User: The target is molybdenum cofactor biosynthesis protein B from Acidobacteriota: MGEQTINCAIVTISDTRTAADDKSGDALPNLVAASGFVVVERSIVADDRARIAKVLRELCYRDDISLILTTGGTGISPRDVTPEATRDVVGIEIPGIAEAMRRETAGKTRTAMLSRGLAGIANSTLIVNLPGSPNGVVECYGVIEEILRHALNQIAGRADHG

The starting design is an 88-residue minibinder: MRAVVELEGAWVVVEIRDARGRYAGTVRVDIEDVAPAGVLSNVLRLAARIIKQAGASEAEAQRALAQIERETRRAIREYEERQRRRRQ

Modelled complex:
Amino acid sequence: MGEQTINCAIVTISDTRTAADDKSGDALPNLVAASGFVVVERSIVADDRARIAKVLRELCYRDDISLILTTGGTGISPRDVTPEATRDVVGIEIPGIAEAMRRETAGKTRTAMLSRGLAGIANSTLIVNLPGSPNGVVECYGVIEEILRHALNQIAGRADHG
Amino acid sequence: MRAVVELEGAWVVVEIRDARGRYAGTVRVDIEDVAPAGVLSNVLRLAARIIKQAGASEAEAQRALAQIERETRRAIREYEERQRRRRQ
């Protein structure tokens, strides 16, 4: 049985103009919980490359967090810097994850090809960039959900019980 | 529910534990580019979800959120004081 608890951090990259709740940030905790994962950190960070990278690094130092999901900052706007901040942190990129998200969602969301989100590993923690829109979060998480537990086991060097 | 609220640089950080001391989660909200009311709103919304996830009763949740609100307002004032001194 896959009995290990998987703890997740959710990092919302917020436009400086938002004083209101980020709706994609609300959808993601529910999806993560439905997958049997536990959300132990919720962060909101400005669209700033250094500040985003700092949060990601600090979360990767946490022994109890195996998965970091970001939402926002992945488009082509000048302020969209989440991929750059993530690349500053990860040591290994996993291009197939981001490719699958763009490919599998393109039929429903044509602008998926404009996403610059990436996925990678830092200090045995998986980081995945998700889009900022509620629909984009739901669609992209749905693409990767089934492989997350397997990926996390491989990153940790654990045998798949599968 | 027990909470510890700290100002760490330009961040409000809230560590939440249940009544037995077990870790429930952490909220971390950037303070620098957000109006004080927005910082407070984000902290309380995120803390409420962690507190509910941890199984707190309505009364426990209300008490914890009230404490978090007071401490967050204090942290915001401390941050603003630090910024005023740096401008002098």
């Amino acid at each position: 049985m896959g009995e290990q608890t998987i703890n997740c951090a959710i990092v919302t990259i917020s436009d400086t103009r938002t004083a209101a709740d980020d709706k994609s940030g609300d959808a993601l905790p529910n999806l993560v919980a439905a997958s049997g994962f536990v959300v132990v950190e919720r962060s909101i960070v400005a669209d700033d490359r250094a500040r985003i990278a700092k949060v990601l690094r600090e979360l990767c130092y946490r022994d109890d967090i195996s998965l970091i999901l970001t939402t926002g900052g992945t488009g082509i706007s000048p302020r969209d810097v989440t991929p750059e901040a993530t690349r500053d942190v990860v040591g290994i990129e996993i291009p197939g994850i981001a490719e699958a998200m763009r490919r599998e969602t393109a039929g429903k969301t044509r602008t998926a090809m404009l996403s610059r989100g990436l996925a990678g590993i830092a200090n045995s923690t998986l980081i995945v960039n998700l889009p900022g829109s509620p629909n984009g979060v739901v669609e992209c998480y749905g693409v990767i959900e089934e492989i997350l537990r397997h990926a996390l086991n491989q990153i940790a060097g654990r045998a798949d019980h599968g | 529910m027990r909470a510890v609220v700290e100002l760490e640089g330009a961040w409000v950080v809230v560590e939440i534990r249940d009544a037995r001391g077990r870790y429930a989660g952490t909220v971390r909200v950037d303070i620098e580019d957000v109006a004080p009311a927005g910082v407070l709103s984000n902290v309380l919304r995120l803390a409420a979800r962690i507190i509910k996830q941890a199984g707190a009763s309505e009364a426990e949740a209300q008490r914890a959120l009230a404490q978090i609100e007071r401490e967050t307002r204090r942290a915001i004032r401390e941050y603003e004081e630090r910024q005023r001194r740096r401008r002098q």

Where do they meet?

Expert: The structures and the effects on binding are all computed predictions, not measurements. The binder's third strand pairs with an exposed target strand, with binder Thr26, Arg28 and Asp30 making backbone hydrogen bonds to target Val40, Arg42 and Ile44. Alongside, the binder's first helix covers target Arg42 and Ile44.

User: What does Ala24Leu do?

Expert: With Ala24Leu, predicted affinity falls. Ala24, on the binder's third strand, has no consistent contact with the target, and the mutant cannot be placed reliably, so contacts do not explain the loss. The starting design remains the running best.

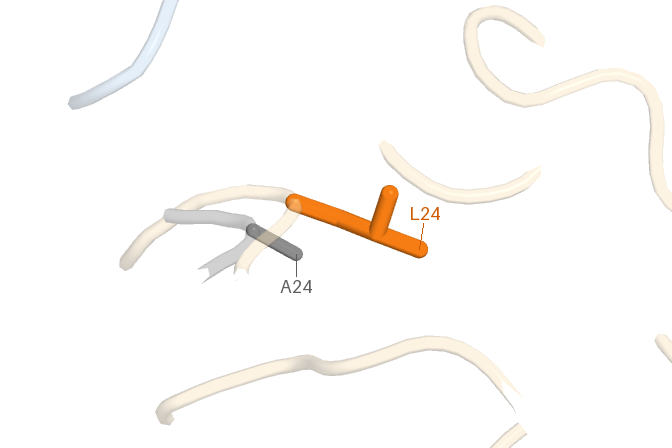
Ala24Leu, with the old side chain gray and the new one orange; target residues, blue in close-ups, are too distant to appear here. Each close-up shows one of several predicted models, with close polar atoms joined by dashes; the text counts only contacts that most of the models share.

User: And Val27Glu together with Arg45Lys?

Expert: The pair brings a large predicted loss and is dropped. Binder Val27, on the pairing strand, only grazes target Arg42, while binder Arg45, on the first helix, holds a like charge near that same arginine. The mutant's position on the target is uncertain, and neither mutation can be blamed alone.

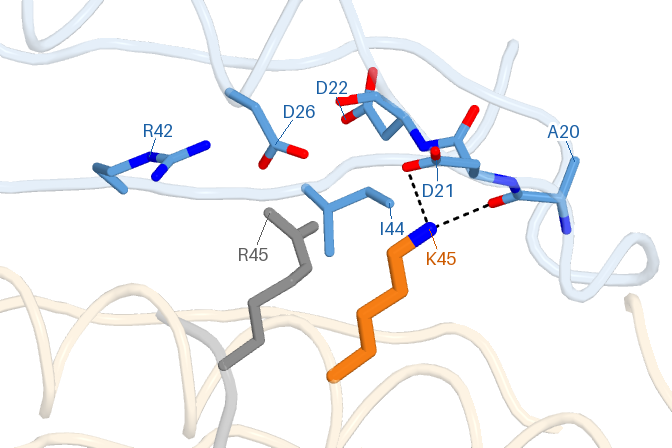
Arg45Lys, with target residues including Asp22, Asp26 and Arg42.

User: How does Asn42Thr fare?

Expert: Asn42Thr is predicted to destabilize the complex greatly, so the starting design stays. Asn42, in the binder's first helix, rests against target Ile44. Threonine branches close to the backbone and may fit this helical site poorly, but without a dependable model of the mutant complex, that is conjecture.

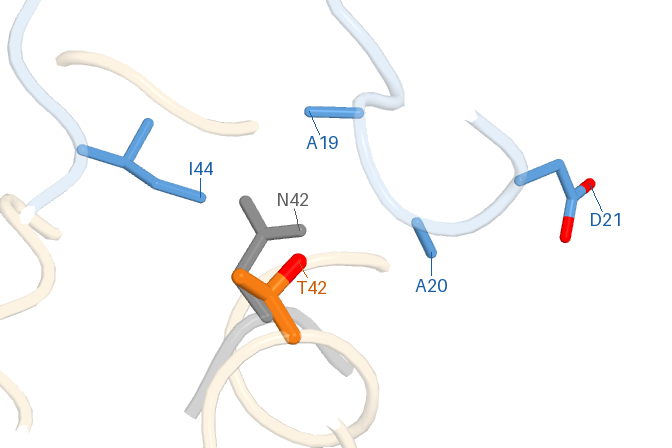
Asn42Thr, with target Ala19, Ala20, Asp21 and Ile44.

User: What about Asp33Phe?

Expert: Predicted affinity rises with Asp33Phe, and this mutant becomes the running best. The aspartate, in a binder loop, hardly reaches target Thr16, whereas the phenylalanine lies against target Ala46 and Arg51. Binder Arg28 and Val29 also gain packing with target Ser43 and Ile44, respectively. The benefit could come from the ring covering nonpolar surface or from a snugger strand.

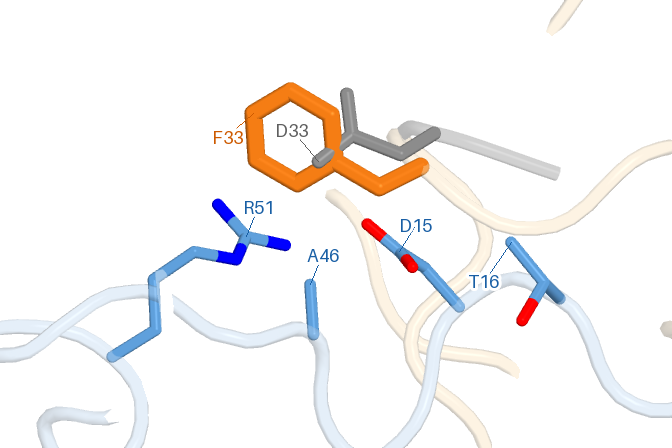
Asp33Phe, with target Asp15, Thr16, Ala46 and Arg51.

User: What happens with Arg28Asn?

Expert: The modelled interface deteriorates sharply, and Arg28 stays. Asparagine preserves this strand position's backbone bonds to target Arg42 and Ile44 and its packing against Ser43, but gives up the salt bridge to target Glu41. Binder Gln53 also loses its hydrogen bond to the backbone of target Val39. Strand pairing alone seems insufficient here without a long, positive side chain.

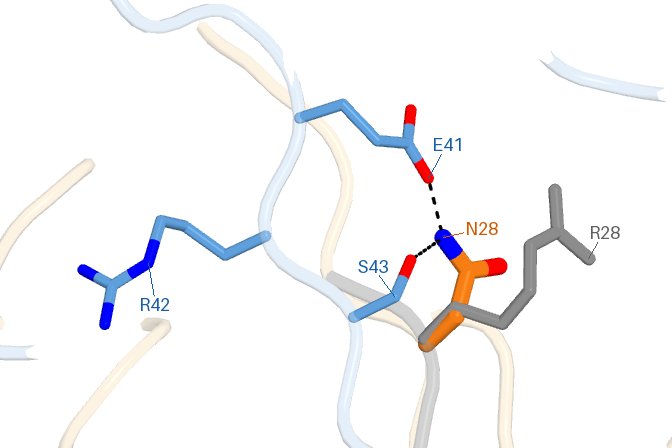
Arg28Asn, with target Glu41, Arg42 and Ser43.

User: And Trp11Tyr combined with Gly38Glu?

Expert: Together they give a predicted gain, and both are carried forward. On the binder's second strand, Trp11 touches target Val45 and Val55, while the smaller tyrosine keeps only Val55. In the first helix, Gly38 has no lasting contact, but glutamate packs against target Ala19 and hydrogen-bonds to its backbone. Glutamate also suits a helix better than glycine, though the credit cannot be divided between the mutations.

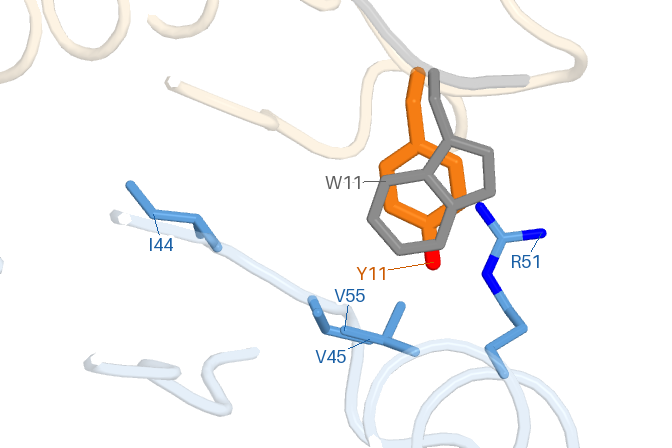
Trp11Tyr, with target Ile44, Val45, Arg51 and Val55.

User: What does Arg49Gln change?

Expert: Arg49Gln is predicted to stabilize the complex and joins the running best. Arg49, on the binder's first helix, touches target Pro29 and hydrogen-bonds to Asn30, but sits close to the positive target Arg42. Neutral glutamine instead hydrogen-bonds to target Asp26 and Arg42, plausibly turning a repulsion into an attraction.

Elsewhere, binder Arg45 gains packing with target Asp26, and binder Gln53 with target Val39. Binder Asp30 loses contact with target Val45, and binder Glu38 loses its hydrogen bond to target Ala19.

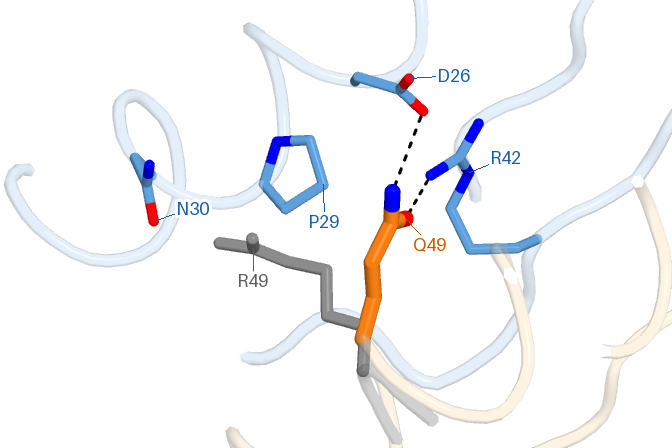
Arg49Gln, with target Asp26, Pro29, Asn30 and Arg42.

User: How about Ala10Asp?

Expert: Ala10Asp leaves predicted affinity essentially unchanged and is not kept. The binder's loop alanine just brushes target Arg51, and aspartate forms a salt bridge with it. However, binder Asp30 loses its hydrogen bond to the backbone of target Ala46. The two effects may cancel, or Arg51 may have little use for another acidic partner.

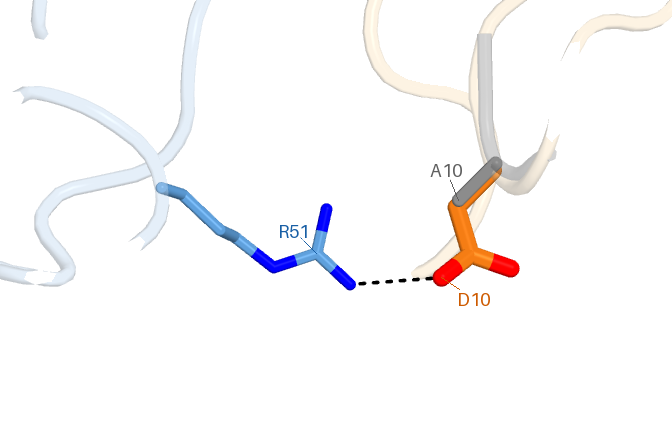
Ala10Asp, with target Arg51.

User: What comes of Gly25Val with Glu32Leu?

Expert: That mutant is far inferior by the score, so neither mutation is retained. Valine on the pairing strand packs against target Val40, which glycine scarcely reaches, but binder Tyr23 loses its packing and hydrogen bond with Val40, along with its hydrogen bond to target Arg62. In the binder's loop, Leu32 touches target Arg51 but cannot make glutamate's salt bridge. A displaced tyrosine, the missing charge or both could be responsible.

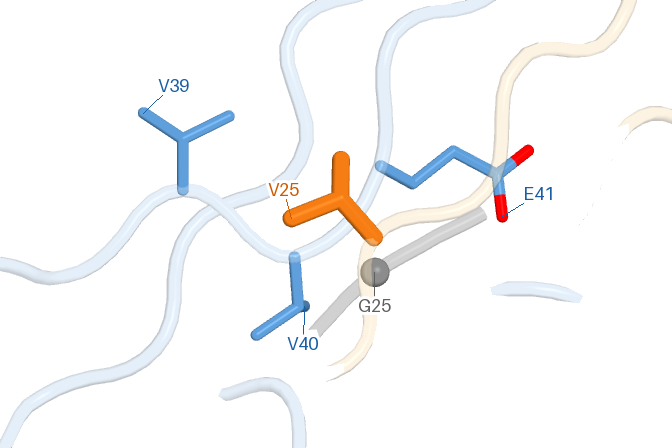
Gly25Val, with target Val39, Val40 and Glu41.

User: And Val27Asp?

Expert: Predicted affinity falls steeply with Val27Asp, and the running best stands. Either residue only skims target Arg42, and binder Phe33 even gains contact with target Thr16, so the contacts offer no explanation. Valine favors strands and may support the binder's own fold in a way an acid cannot, which would also fit the mutant containing Val27Glu.

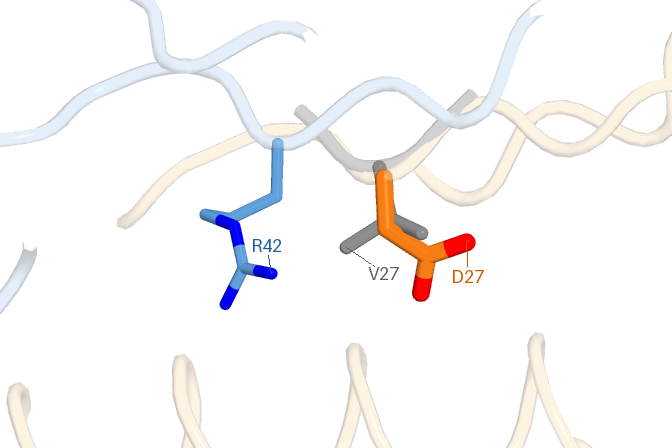
Val27Asp, with target Arg42.

User: What is the effect of Tyr11Gln?

Expert: Tyr11Gln gives a predicted loss, so tyrosine stays. Its ring rests on target Val55, whereas glutamine makes only glancing contact. New packing between binder Arg28 and target Glu41 does not compensate. Since both tryptophan and tyrosine reach Val55, this nonpolar spot appears to prefer an aromatic partner.

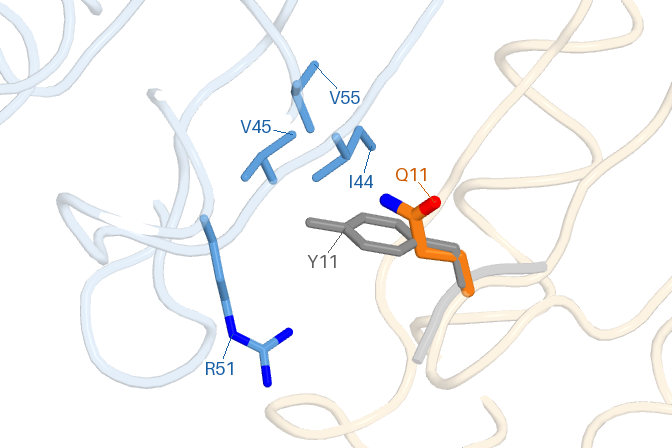
Tyr11Gln, with target Ile44, Val45, Arg51 and Val55.

User: How do Arg45Asp and Ile50Thr do together?

Expert: The modelled interface deteriorates, and both first-helix mutations are set aside. In the running best, binder Arg45 forms salt bridges with target Asp22 and Asp26, despite lying near target Arg42. Aspartate removes those bridges and puts a negative charge beside Asp22. Threonine loses the contact that binder Ile50 makes with target Val39, and binder Gln53 stops packing there too. Either mutation might account for the result.

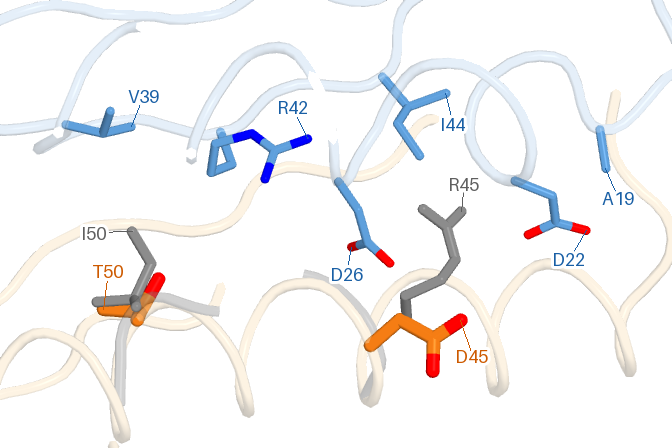
Arg45Asp and Ile50Thr, with target residues including Asp22, Asp26, Val39 and Arg42.

User: What about Leu46Val?

Expert: Leu46Val is predicted to destabilize the complex severely and is discarded. From the binder's first helix, leucine spans target Arg42 and Ile44, but the shorter valine reaches only Arg42. Binder Tyr23 also loses its hydrogen bond to target Arg62, and binder Gln53 lets go of target Val39. Leucine's reach probably helps seat the whole helix.

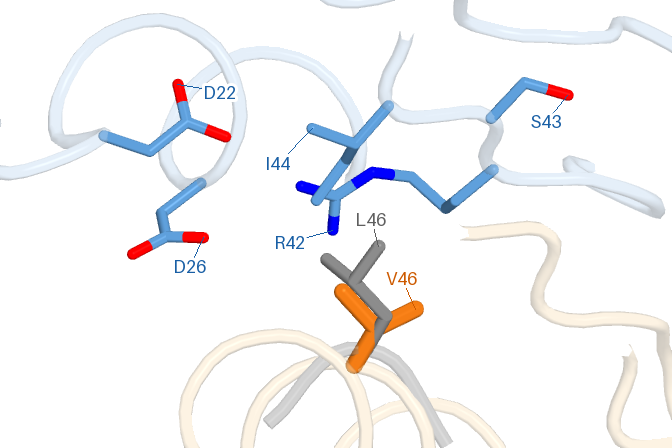
Leu46Val, with target residues including Arg42, Ser43 and Ile44.

User: And Asp30Leu plus Arg45Leu?

Expert: The result is a large predicted loss, leaving the running best as it is. Binder Asp30 pairs with target Ile44, hydrogen-bonds to the Ala46 backbone and forms a salt bridge with Arg51, while binder Arg45 bridges to target Asp22 and Asp26. Leucine side chains can supply neither charge nor hydrogen bonds. That is a likely cause, but the mutant has no trustworthy placement, and the two effects cannot be separated.

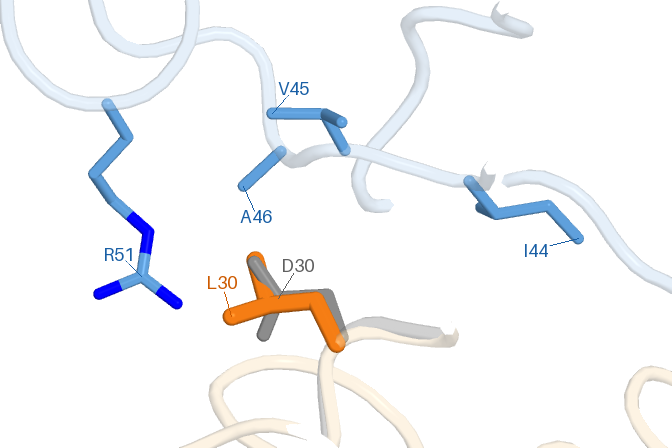
Asp30Leu laid onto the earlier design's pose, with target Ile44, Val45, Ala46 and Arg51.

User: What does Glu38Ala with Leu46Val give?

Expert: This combination is far inferior by the score and is not adopted. Alanine at binder position 38 still touches target Thr18, as glutamate does in the running best. Binder Val46 again misses target Ile44, and binder Gln49 loses its hydrogen bond to target Asp26. Leu46Val alone already causes a large predicted loss, so this says little about Glu38Ala.

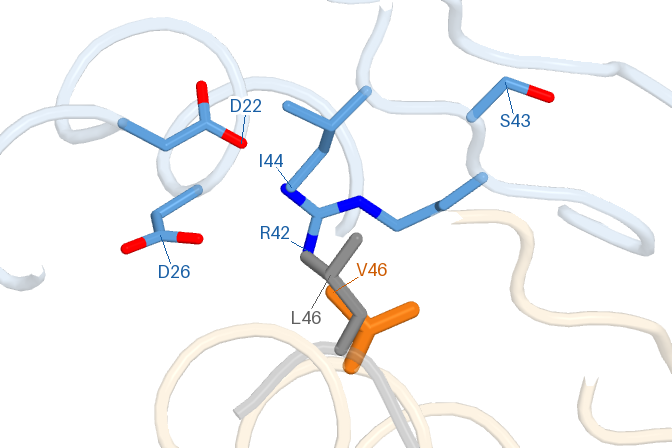
Leu46Val, with target Asp22, Asp26, Arg42, Ser43 and Ile44.

User: How does Phe33Asp fare?

Expert: With Phe33Asp the modelled interface improves, making this mutant the running best. The ring's packing against target Ala46 and Arg51 disappears, and aspartate has no persistent contact of its own. However, binder Asp30 now packs against target Arg17, binder Asn42 hydrogen-bonds to that arginine's backbone, and binder Arg45 meets target Ala19.

This reverses Asp33Phe, itself a predicted gain before binder positions 11, 38 and 49 change. The preference seems to depend on context, with aspartate perhaps now letting the binder settle against the target's Arg17 loop.

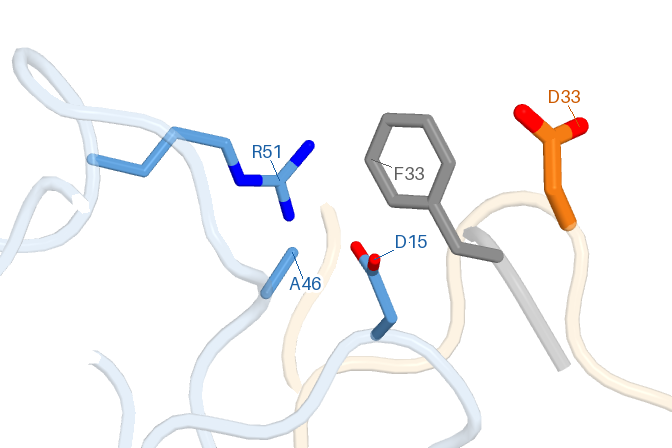
Phe33Asp, with target Asp15, Ala46 and Arg51.

User: Which design is best overall?

Expert: The one carrying Trp11Tyr, Gly38Glu and Arg49Gln, with Asp33 restored, which is far superior to the start by the score and has a confidently predicted interface: MRAVVELEGAYVVVEIRDARGRYAGTVRVDIEDVAPAEVLSNVLRLAAQIIKQAGASEAEAQRALAQIERETRRAIREYEERQRRRRQ

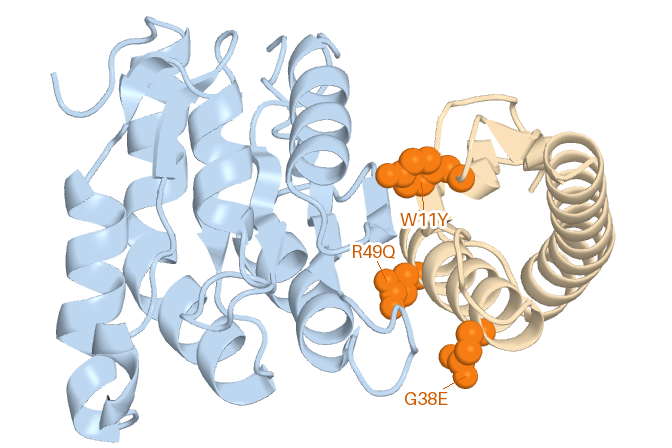
The whole final complex, with the target pale blue, the binder pale orange and side chains that differ from the start as orange spheres.

User: So what does this target want from a binder?

Expert: The predictions favor a strand that pairs with target Val40 to Ile44 through binder positions 26, 28 and 30, supported by complementary charges. Binder Arg28 faces target Glu41, binder Asp30 and Glu32 face target Arg51, and Asp30 also bridges to target Arg17. Aromatic residues at binder positions 11 and 23 cover target Val55 and Val40, respectively.

On the binder's helix, they favor Asn42 and Leu46 against target Ile44, and neutral, hydrogen-bonding Gln49 beside target Arg42. Binder Arg45 near target Asp22 and Asp26, and nonpolar Ile50 against target Val39, also look useful, though their evidence, like that for Asp30 and Glu32, comes from paired mutations.

They disfavor an acid at binder position 27, a shorter side chain at 28 or 46, threonine at 42, and mutants that trade salt bridges for nonpolar packing. Position 33 shows no fixed preference and is best judged with the rest of the interface.